Designing an antibody Fv against a cupin type-2 domain-containing protein

The site on this cupin type-2 domain-containing protein posed a problem of mixed chemistry. Its loops carried both acidic and basic side chains, right beside strands bearing small or hydrophobic ones, so a binder had to cover nonpolar surface while accommodating charges of either sign. All structures and changes in binding described here were computed, not measured.

Target sequence: MAIPHVTPGQAIDIRPSADDPDGARTVALFKSRDLEVMRLVLTAGKALPPHKVAHEITIQCISGALAVTTDAGRHQLQAGQLLYLDREAVHDVLALEDAMALVTVVLP

Starting Fv: VH: QVQLQQSGADLVRPGASVKLSCTASGFDITFYNMHWVKQRPEQGLEWIGRISIALRSIKYAPKFQDKATLTADTSSNTAYLQLSSLTSEDTAVYYCGRILHSDSWGQGTTLTVSS VL: DIVMTQSQKLMSTSVGDRVSITCKASQIVNSNVAWYQQKPGQSPKPLIYLASYRHTGVPDRFTGSGSGTDFTLTINNVQSDDLADYFCLQHYSDPYTFGAGTKLELK

Predicted structure:
């Protein structure tokens, strides 16, 4: 997947475009030396399977609600809430309803 | 405290249109799916559709595609269900809600279509 | 459309009993099933989401189970306050569809 070219300091609109034929879907917003940011869109009941990343991540729920499950338990994340996960934390993400989130990944 | 307040009971003639309202407090409807559900004693609960402002998504059950129109007004935090070309089959209680969350649905609006 | 069948239309029970209400989907819906309680003159109250998770404030005596096509709502230690209609909902595929309901009454 080609990641859009974004200039440092340039604002991008993360909202789904009314004119976008792909609509509200998961897309990579940008990848820099240190960060990858994606807009995650999941329909109710869909999940990203358990996985982990080398460094810390944040998950910010923009719309709807998600459940993030780790070995420490299950945490509900509603619109307007943010959590972060420590490096190497195994987690999955489940949409409790149609949901949208920003995921920021710290890169090695 | 989360609450959904729906418009009051309405009595209308066949062929008319009606617009039912659902005003939320305790959350911003911009960022949640708002659903509408029809209930009749013999037909049970029927899902009409959902609207998500943030996802720019409106979905209808096929049965309601030509009957219902879902809209929302973020400035008043209110979702709307418009029903057109009313018939006696549209006599029902109509609920709004987030439905997959813990909070209560709206109290319901009784619509009666009678000649 | 996915049909949700609640084969038990009416169930009679006693306080303290254990009751199981079933719901069968006409095709696989994974775990995308919710359960609702509705008392006369009231709107439905959410009980269970994603087949087995209780909503906040729902007593522990309510448990949901199942996946795929067969789902069960179990009420342990039935109380008089549990007299209601109970509906399942699938939200796996549009249009969302409800079961016809199961009425729980005391003997």
């Amino acid at each position: 997947m080609a990641i859009p070219h974004v200039t440092p300091g340039q604002a991008i609109d993360i909202r789904p475009s009314a004119d976008d034929p792909d609509g509200a879907r998961t897309v990579a917003l940008f990848k820099s030396r240190d960060l990858e940011v994606m807009r995650l869109v999941l329909t109710a009941g869909k999940a990203l399977p358990p996985h982990k990343v080398a460094h810390e991540i944040t998950i910010q729920c923009i719309s709807g609600a998600l459940a993030v499950t780790t070995d420490a338990g299950r945490h509900q994340l509603q619109a307007g809430q943010l959590l972060y996960l420590d490096r190497e934390a195994v987690h999955d993400v489940l949409a409790l309803e149609d949901a949208m989130a920003l995921v920021t990944v710290v890169l090695p | 405290q989360v609450q959904l307040q729906q418009s009051g009971a309405d009595l209308v003639r066949p062929g008319a249109s009606v617009k039912l309202s659902c005003t939320a407090s305790g959350f911003d409807i911009t960022f949640y799916n708002m659903h509408w559900v029809k209930q009749r004693p013999e037909q049970g609960l029927e899902w009409i559709g959902r609207i998500s402002i943030a996802l720019r998504s409106i979905k209808y059950a096929p049965k309601f595609q030509d009957k219902a129109t879902l809209t929302a007004d973020t400035s008043s935090n209110t979702a709307y269900l418009q029903l057109s070309s009313l018939t006696s089959e549209d006599t029902a209680v109509y609920y709004c809600g987030r439905i997959l969350h813990s909070d209560s649905w709206g109290q319901g609006t009784t619509l009666t279509v009678s000649s | 459309d996915i049909v949700m069948t609640q084969s038990q239309k009416l169930m009679s029970t006693s306080v303290g009993d254990r009751v199981s209400i079933t719901c069968k989907a006409s095709q696989i819906v994974n775990s995308n099933v919710a359960w609702y309680q509705q008392k006369p003159g009231q709107s439905p109250k959410p009980l269970i989401y994603l087949a087995s998770y209780r909503h906040t404030g729902v007593p522990d005596r309510f448990t949901g189970s199942g996946s795929g096509t067969d789902f069960t709502l179990t009420i342990n230690n039935v109380q008089s306050d549990d007299l209601a209609d109970y509906f399942c909902l699938q939200h796996y595929s549009d249009p969302y569809t409800f079961g016809a309901g199961t009425k729980l009454e005391l003997k």

Numbering runs sequentially along each chain rather than by an antibody scheme. Binder residues are marked VH or VL, and unmarked residues belong to the target. Each candidate was built on and compared with the reference, the best design up to that point, which was initially the starting Fv.

The candidate VH L55N with VL Y49A/Y53H/H91E was predicted to be a looser binder than the reference and was dropped. VH L55, in CDR-H2, had rested against D98 and M100. In a shifted pose, asparagine hydrogen-bonded to S63 and the A99 backbone but left M100. VL A49 no longer reached L96, VL H53 only grazed R74, and VL E91 lost a faint contact with A44. The new hydrogen bonds perhaps could not repay the lost nonpolar contact.

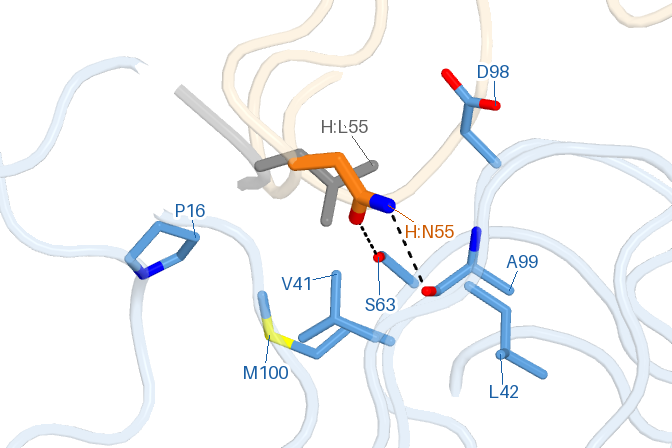
VH L55N is shown near S63, D98, A99 and M100, with the old side chain gray, the new one orange and target residues blue. In every panel, a dashed line is a polar contact in that particular model; the discussion ignores those that don't recur across predictions.

VH N33D with VL H91D left the predicted hold on the target far looser. VH N33, in CDR-H1, had hydrogen-bonded to E97 and the D98 backbone. The candidate could not be placed reliably, so its contacts were unknown. Repulsion was a plausible cause, since aspartate replaced a neutral hydrogen-bond donor with a negative charge beside these acidic residues.

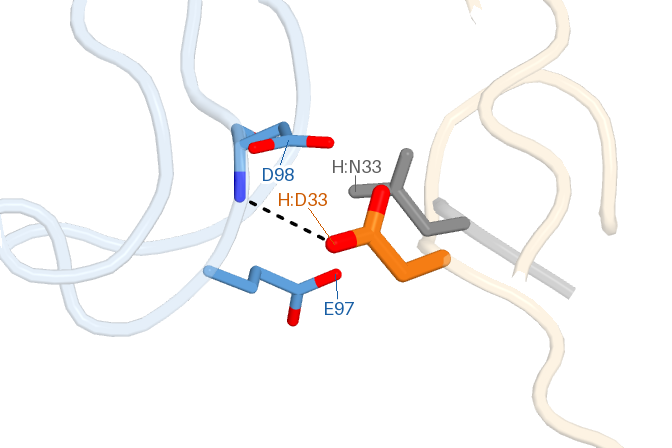
VH N33D is shown with E97 and D98.

The binder with VH A54G/L55Y was a far weaker predicted hit and also lacked a dependable pose. VH A54 had lain lightly against P16, S63 and M100. Glycine may have made the loop too flexible, or tyrosine may have fitted poorly in the leucine's place against D98 and M100.

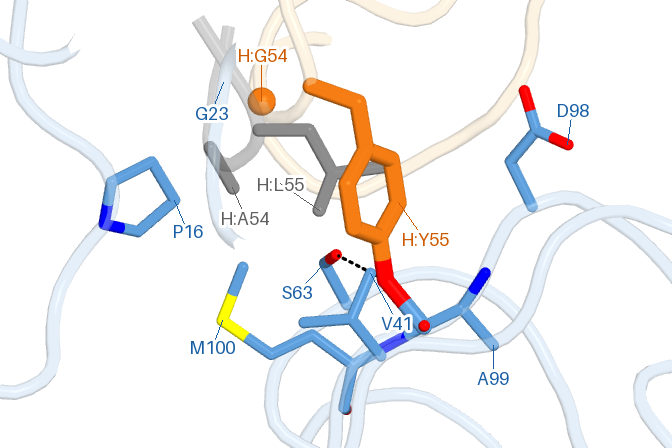
VH A54G/L55Y is shown near P16, V41, S63, D98 and M100.

In the modelled complex, VH L55I/R56Y bound more favorably and became the reference. Isoleucine kept the contacts with D98 and M100, added A24 and V41, and formed a backbone hydrogen bond with A24. VH R56 had hydrogen-bonded to the P16 backbone but sat close to the like charge of R15, whereas tyrosine lay along P16, S17 and A18. Broader packing and relief of repulsion could both have helped.

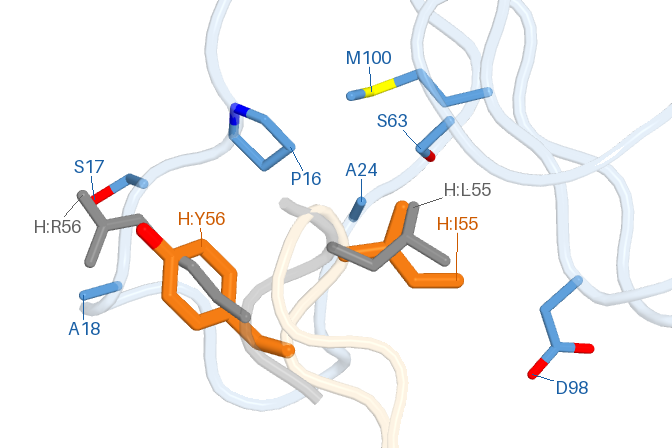
VH L55I/R56Y is shown with P16, S17, A18, A24, D98 and M100.

For VH N33D/S52L/I53P/I55F, the prediction was much reduced binding. The pose moved, and VH D33 faced the charge of D98 without the asparagine's hydrogen bonds. VH F55 met R15, P16 and M100 but gave up A24, V41 and D98, while VH Y56 slipped off P16 and S17. VH L52 only brushed S63, and VH P53 made no lasting contact. The result again fitted repulsion at VH 33, though the remodelled CDR-H2 could have contributed as much.

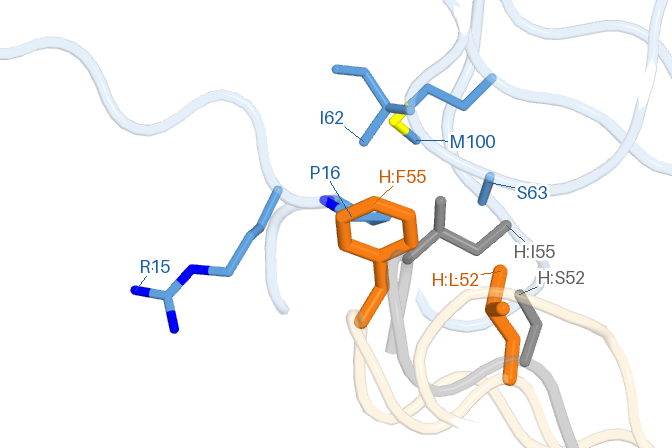
VH S52L/I55F is shown near R15, P16, I62, S63 and M100, with the old binder laid onto the new pose.

Under VH N33H/R50N, predicted affinity fell sharply, and no trustworthy pose emerged. The replacements removed the asparagine that hydrogen-bonded to E97 and the arginine that had formed a salt bridge with D98. The acidic loop was probably left without suitable partners.

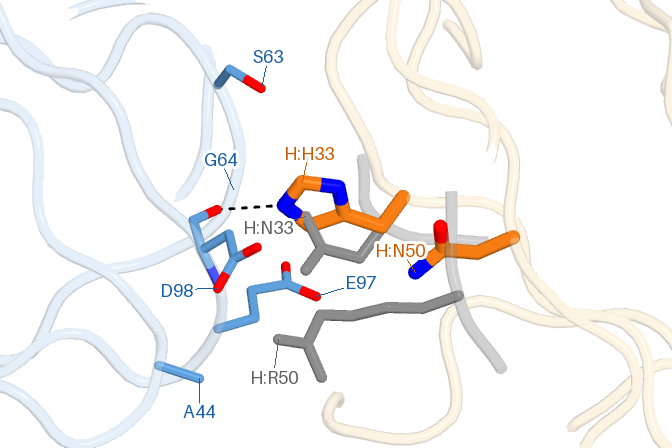
VH N33H/R50N is shown near E97 and D98.

VH Y32F with VL Y96T was predicted to bind about as tightly as the reference, which stayed in place. Phenylalanine kept the contact with A79 but lost the hydrogen bond to its backbone, and threonine gave up a marginal contact with A44. Neither lost interaction appeared essential.

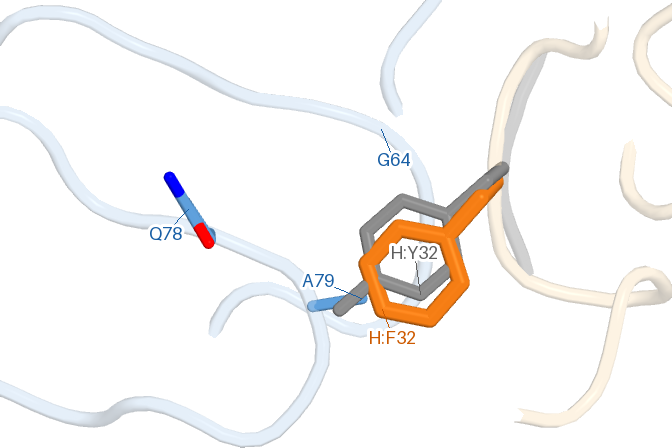
VH Y32F is shown with G64, Q78 and A79.

VH S57I with VL Y96I tightened the predicted hold, and both replacements were carried forward. VH S57 had only skimmed D98, and isoleucine lightly touched both T43 and D98. VL I96 made no stable contact. Nearby, VH S52 gained a hydrogen bond to D98, while VL Y49 left Q76. The benefit may have been indirect, as the replaced residues' own contacts explained little.

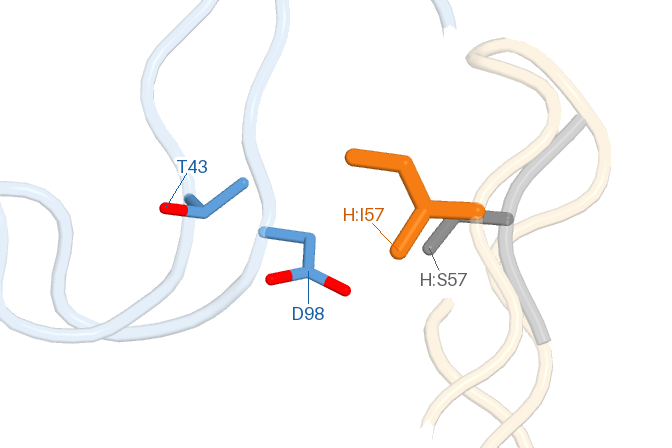
VH S57I is shown with T43 and D98.

With VH I57S/L100T, the binder was a much weaker predicted hit. The restored serine hydrogen-bonded to D98, although VH S52 lost its packing there. In CDR-H3, VH L100 had covered L96 and E97, which the shorter, more polar threonine scarcely reached. Losing that cover probably mattered, but its effect could not be separated from the reversal at VH 57.

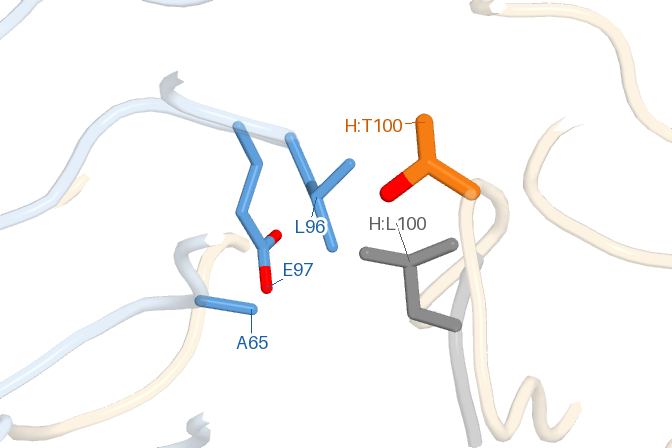
VH L100T is shown with A65, L96 and E97.

Modelled against the target, VH R50V with VL H91D bound far less favorably. Valine could not replace the arginine's salt bridge and hardly touched D98. In this reference, VL H91 in CDR-L3 had hydrogen-bonded to the L96 backbone, and aspartate kept only glancing contacts with A44, G45 and L96. Either lost polar interaction could have been costly.

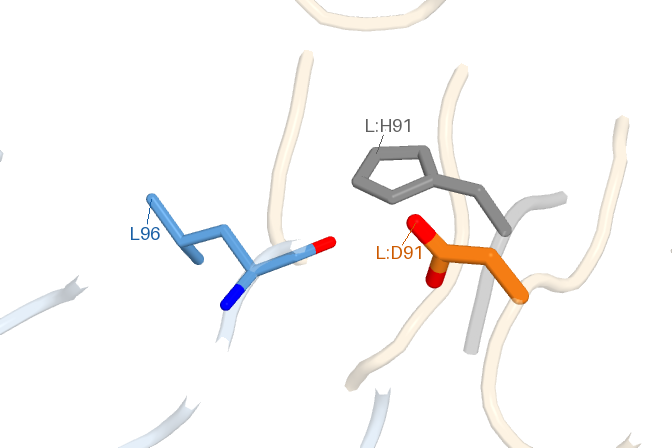
VL H91D is shown with L96.

The prediction for VH F31W/R50Q/Y56F/I57P was reduced binding. Tryptophan kept the contact with I62 and the backbone bond to G64. Glutamine offered D98 a hydrogen bond instead of a salt bridge, and in the altered pose VH K59 took over the charge pairing, perhaps softening the loss. VH F56 abandoned P16, S17 and A18 for V41, D98 and A99, while VH P57 and VH S52 lost their contacts.

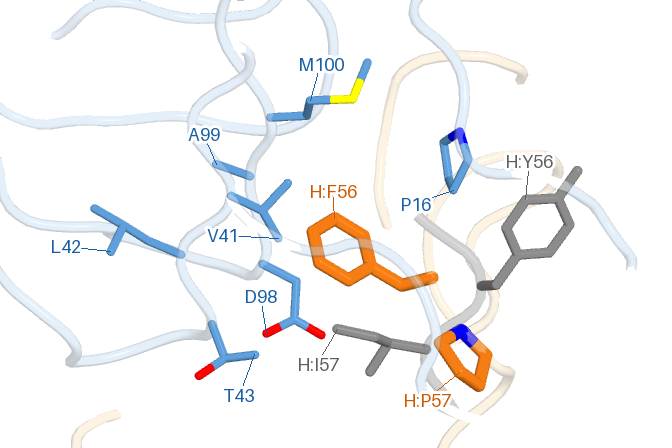
VH Y56F/I57P is shown near P16, V41, T43, D98, A99 and M100.

Under VH I55F/Y56R, computed affinity dropped steeply, and the pose was too uncertain to interpret. Arginine returned a positive charge to the position near R15, and a ring replaced the isoleucine that had fitted among A24, V41, D98 and M100. Every candidate with an aromatic residue at VH 55 had fared badly, suggesting a shape mismatch, though each carried other replacements.

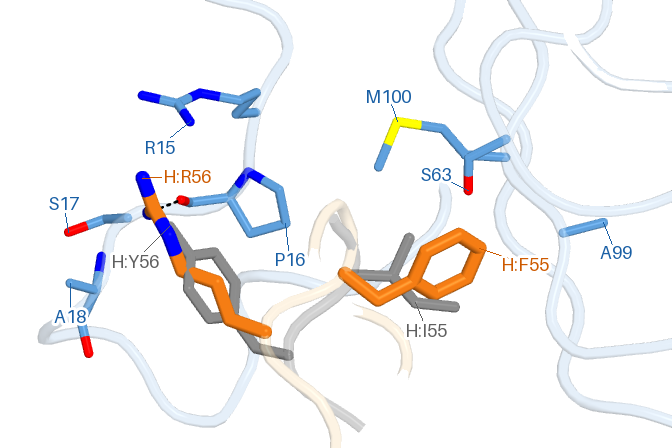
VH I55F/Y56R is shown near R15, P16, S17, A18 and M100.

VH T30I/A54F/H101F with VL I96W was predicted to be a tighter binder and became the reference. Where alanine had made little contact, VH F54 lay against R15, I62, S63 and M100, and its backbone hydrogen-bonded to R15. VH F101 covered A65, Q76, L96 and E97, where histidine had only brushed Q78 and E97. VL W96 reached A44, and VH I30 grazed R15. VH Y56 and the VH I53 backbone also gained hydrogen bonds to R15, while VL H91 lost its bond to L96. The larger side chains seemed to fill underused space, but none could be credited alone.

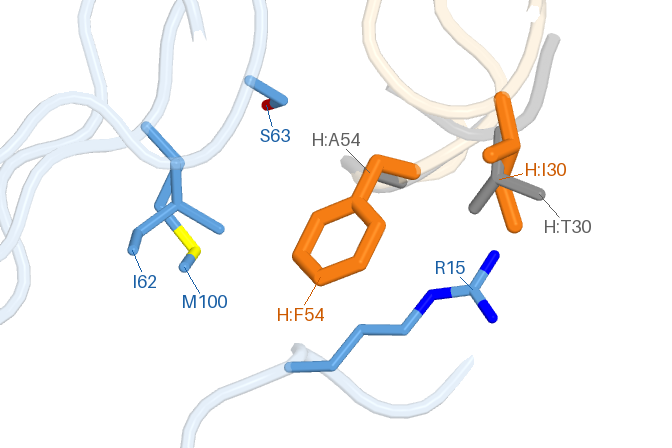
VH T30I/A54F is shown with R15, I62, S63 and M100.

VH Y32R/I57L left the predicted hold about as it was and was not adopted. Arginine traded the tyrosine's packing on A79 for slight contacts with Q78, A79 and E97, forming no salt bridge. Leucine stayed on D98 but lost the contact that VH I57 had by then made with A24. New hydrogen bonds from VH N33 to E97 may have offset these losses.

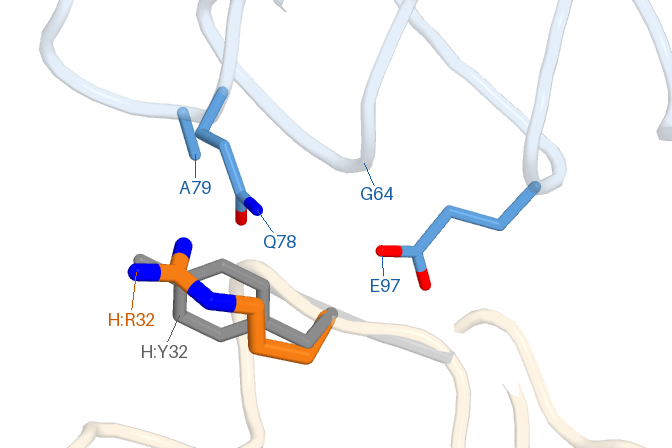
VH Y32R is shown with G64, Q78, A79 and E97.

The binder with VH L100E and VL Y92F was a weaker predicted hit. Glutamate gave up the leucine's contact with L96 and brought a negative charge close to E97. VH R98 lost its salt bridge with E97 and its hydrogen bond to Q78, and VH F101 left A65. VL F92 touched A44 and G45 as faintly as tyrosine had, so the glutamate was the likelier cause.

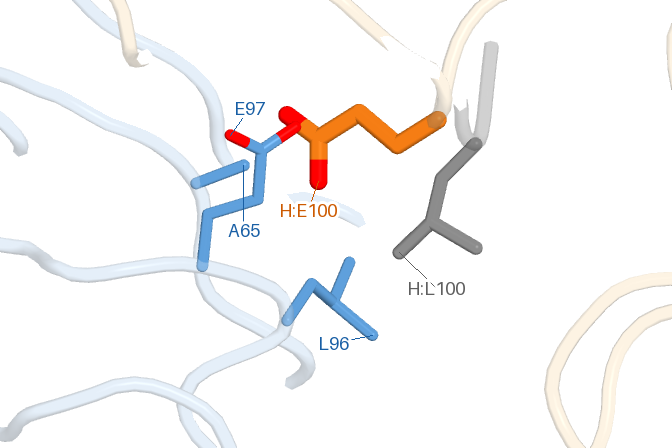
VH L100E is shown with A65, L96 and E97.

The best design overall carried VH T30I/A54F/L55I/R56Y/S57I/H101F and VL Y96W. It was predicted to bind far better than the starting Fv, with a confidently modelled interface.

Final Fv: VH: QVQLQQSGADLVRPGASVKLSCTASGFDIIFYNMHWVKQRPEQGLEWIGRISIFIYIIKYAPKFQDKATLTADTSSNTAYLQLSSLTSEDTAVYYCGRILFSDSWGQGTTLTVSS VL: DIVMTQSQKLMSTSVGDRVSITCKASQIVNSNVAWYQQKPGQSPKPLIYLASYRHTGVPDRFTGSGSGTDFTLTINNVQSDDLADYFCLQHYSDPWTFGAGTKLELK

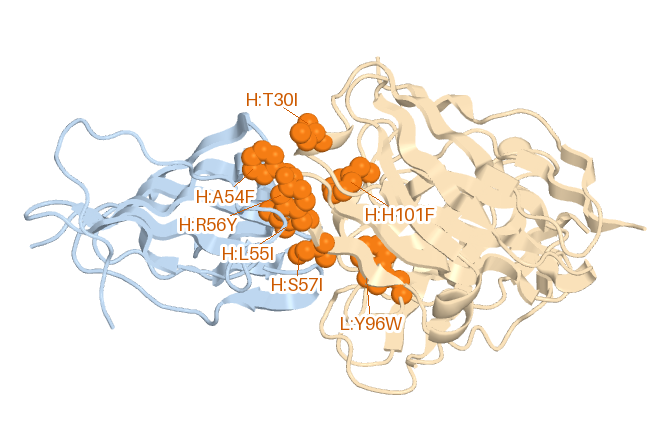
The whole final complex is shown with the target pale blue, the binder pale orange and side chains that differ from the start as orange spheres.

The predictions favored a polar center bordered by hydrophobic and aromatic side chains, although replacements were always made in groups, so individual preferences remained inferences. At the acidic E97 and D98, they favored positive charges and hydrogen-bond donors: arginine at VH 50 and VH 98, asparagine at VH 33 and serine at VH 52. Across R15 to A18, I62 and M100, they favored phenylalanine at VH 54, isoleucine at VH 55 and tyrosine at VH 56, with an aliphatic residue at VH 57. Around L96, they favored leucine at VH 100 and phenylalanine at VH 101. VH F31 supplied a backbone bond to G64, VL L50 and VL Y53 covered R74, and VL W96 reached A44, while VH 32 tolerated varied side chains. The predictions argued against acidic residues at VH 33, VH 100 and VL 91, against removing VH R50 or returning arginine to VH 56, and against a polar or aromatic side chain at VH 55.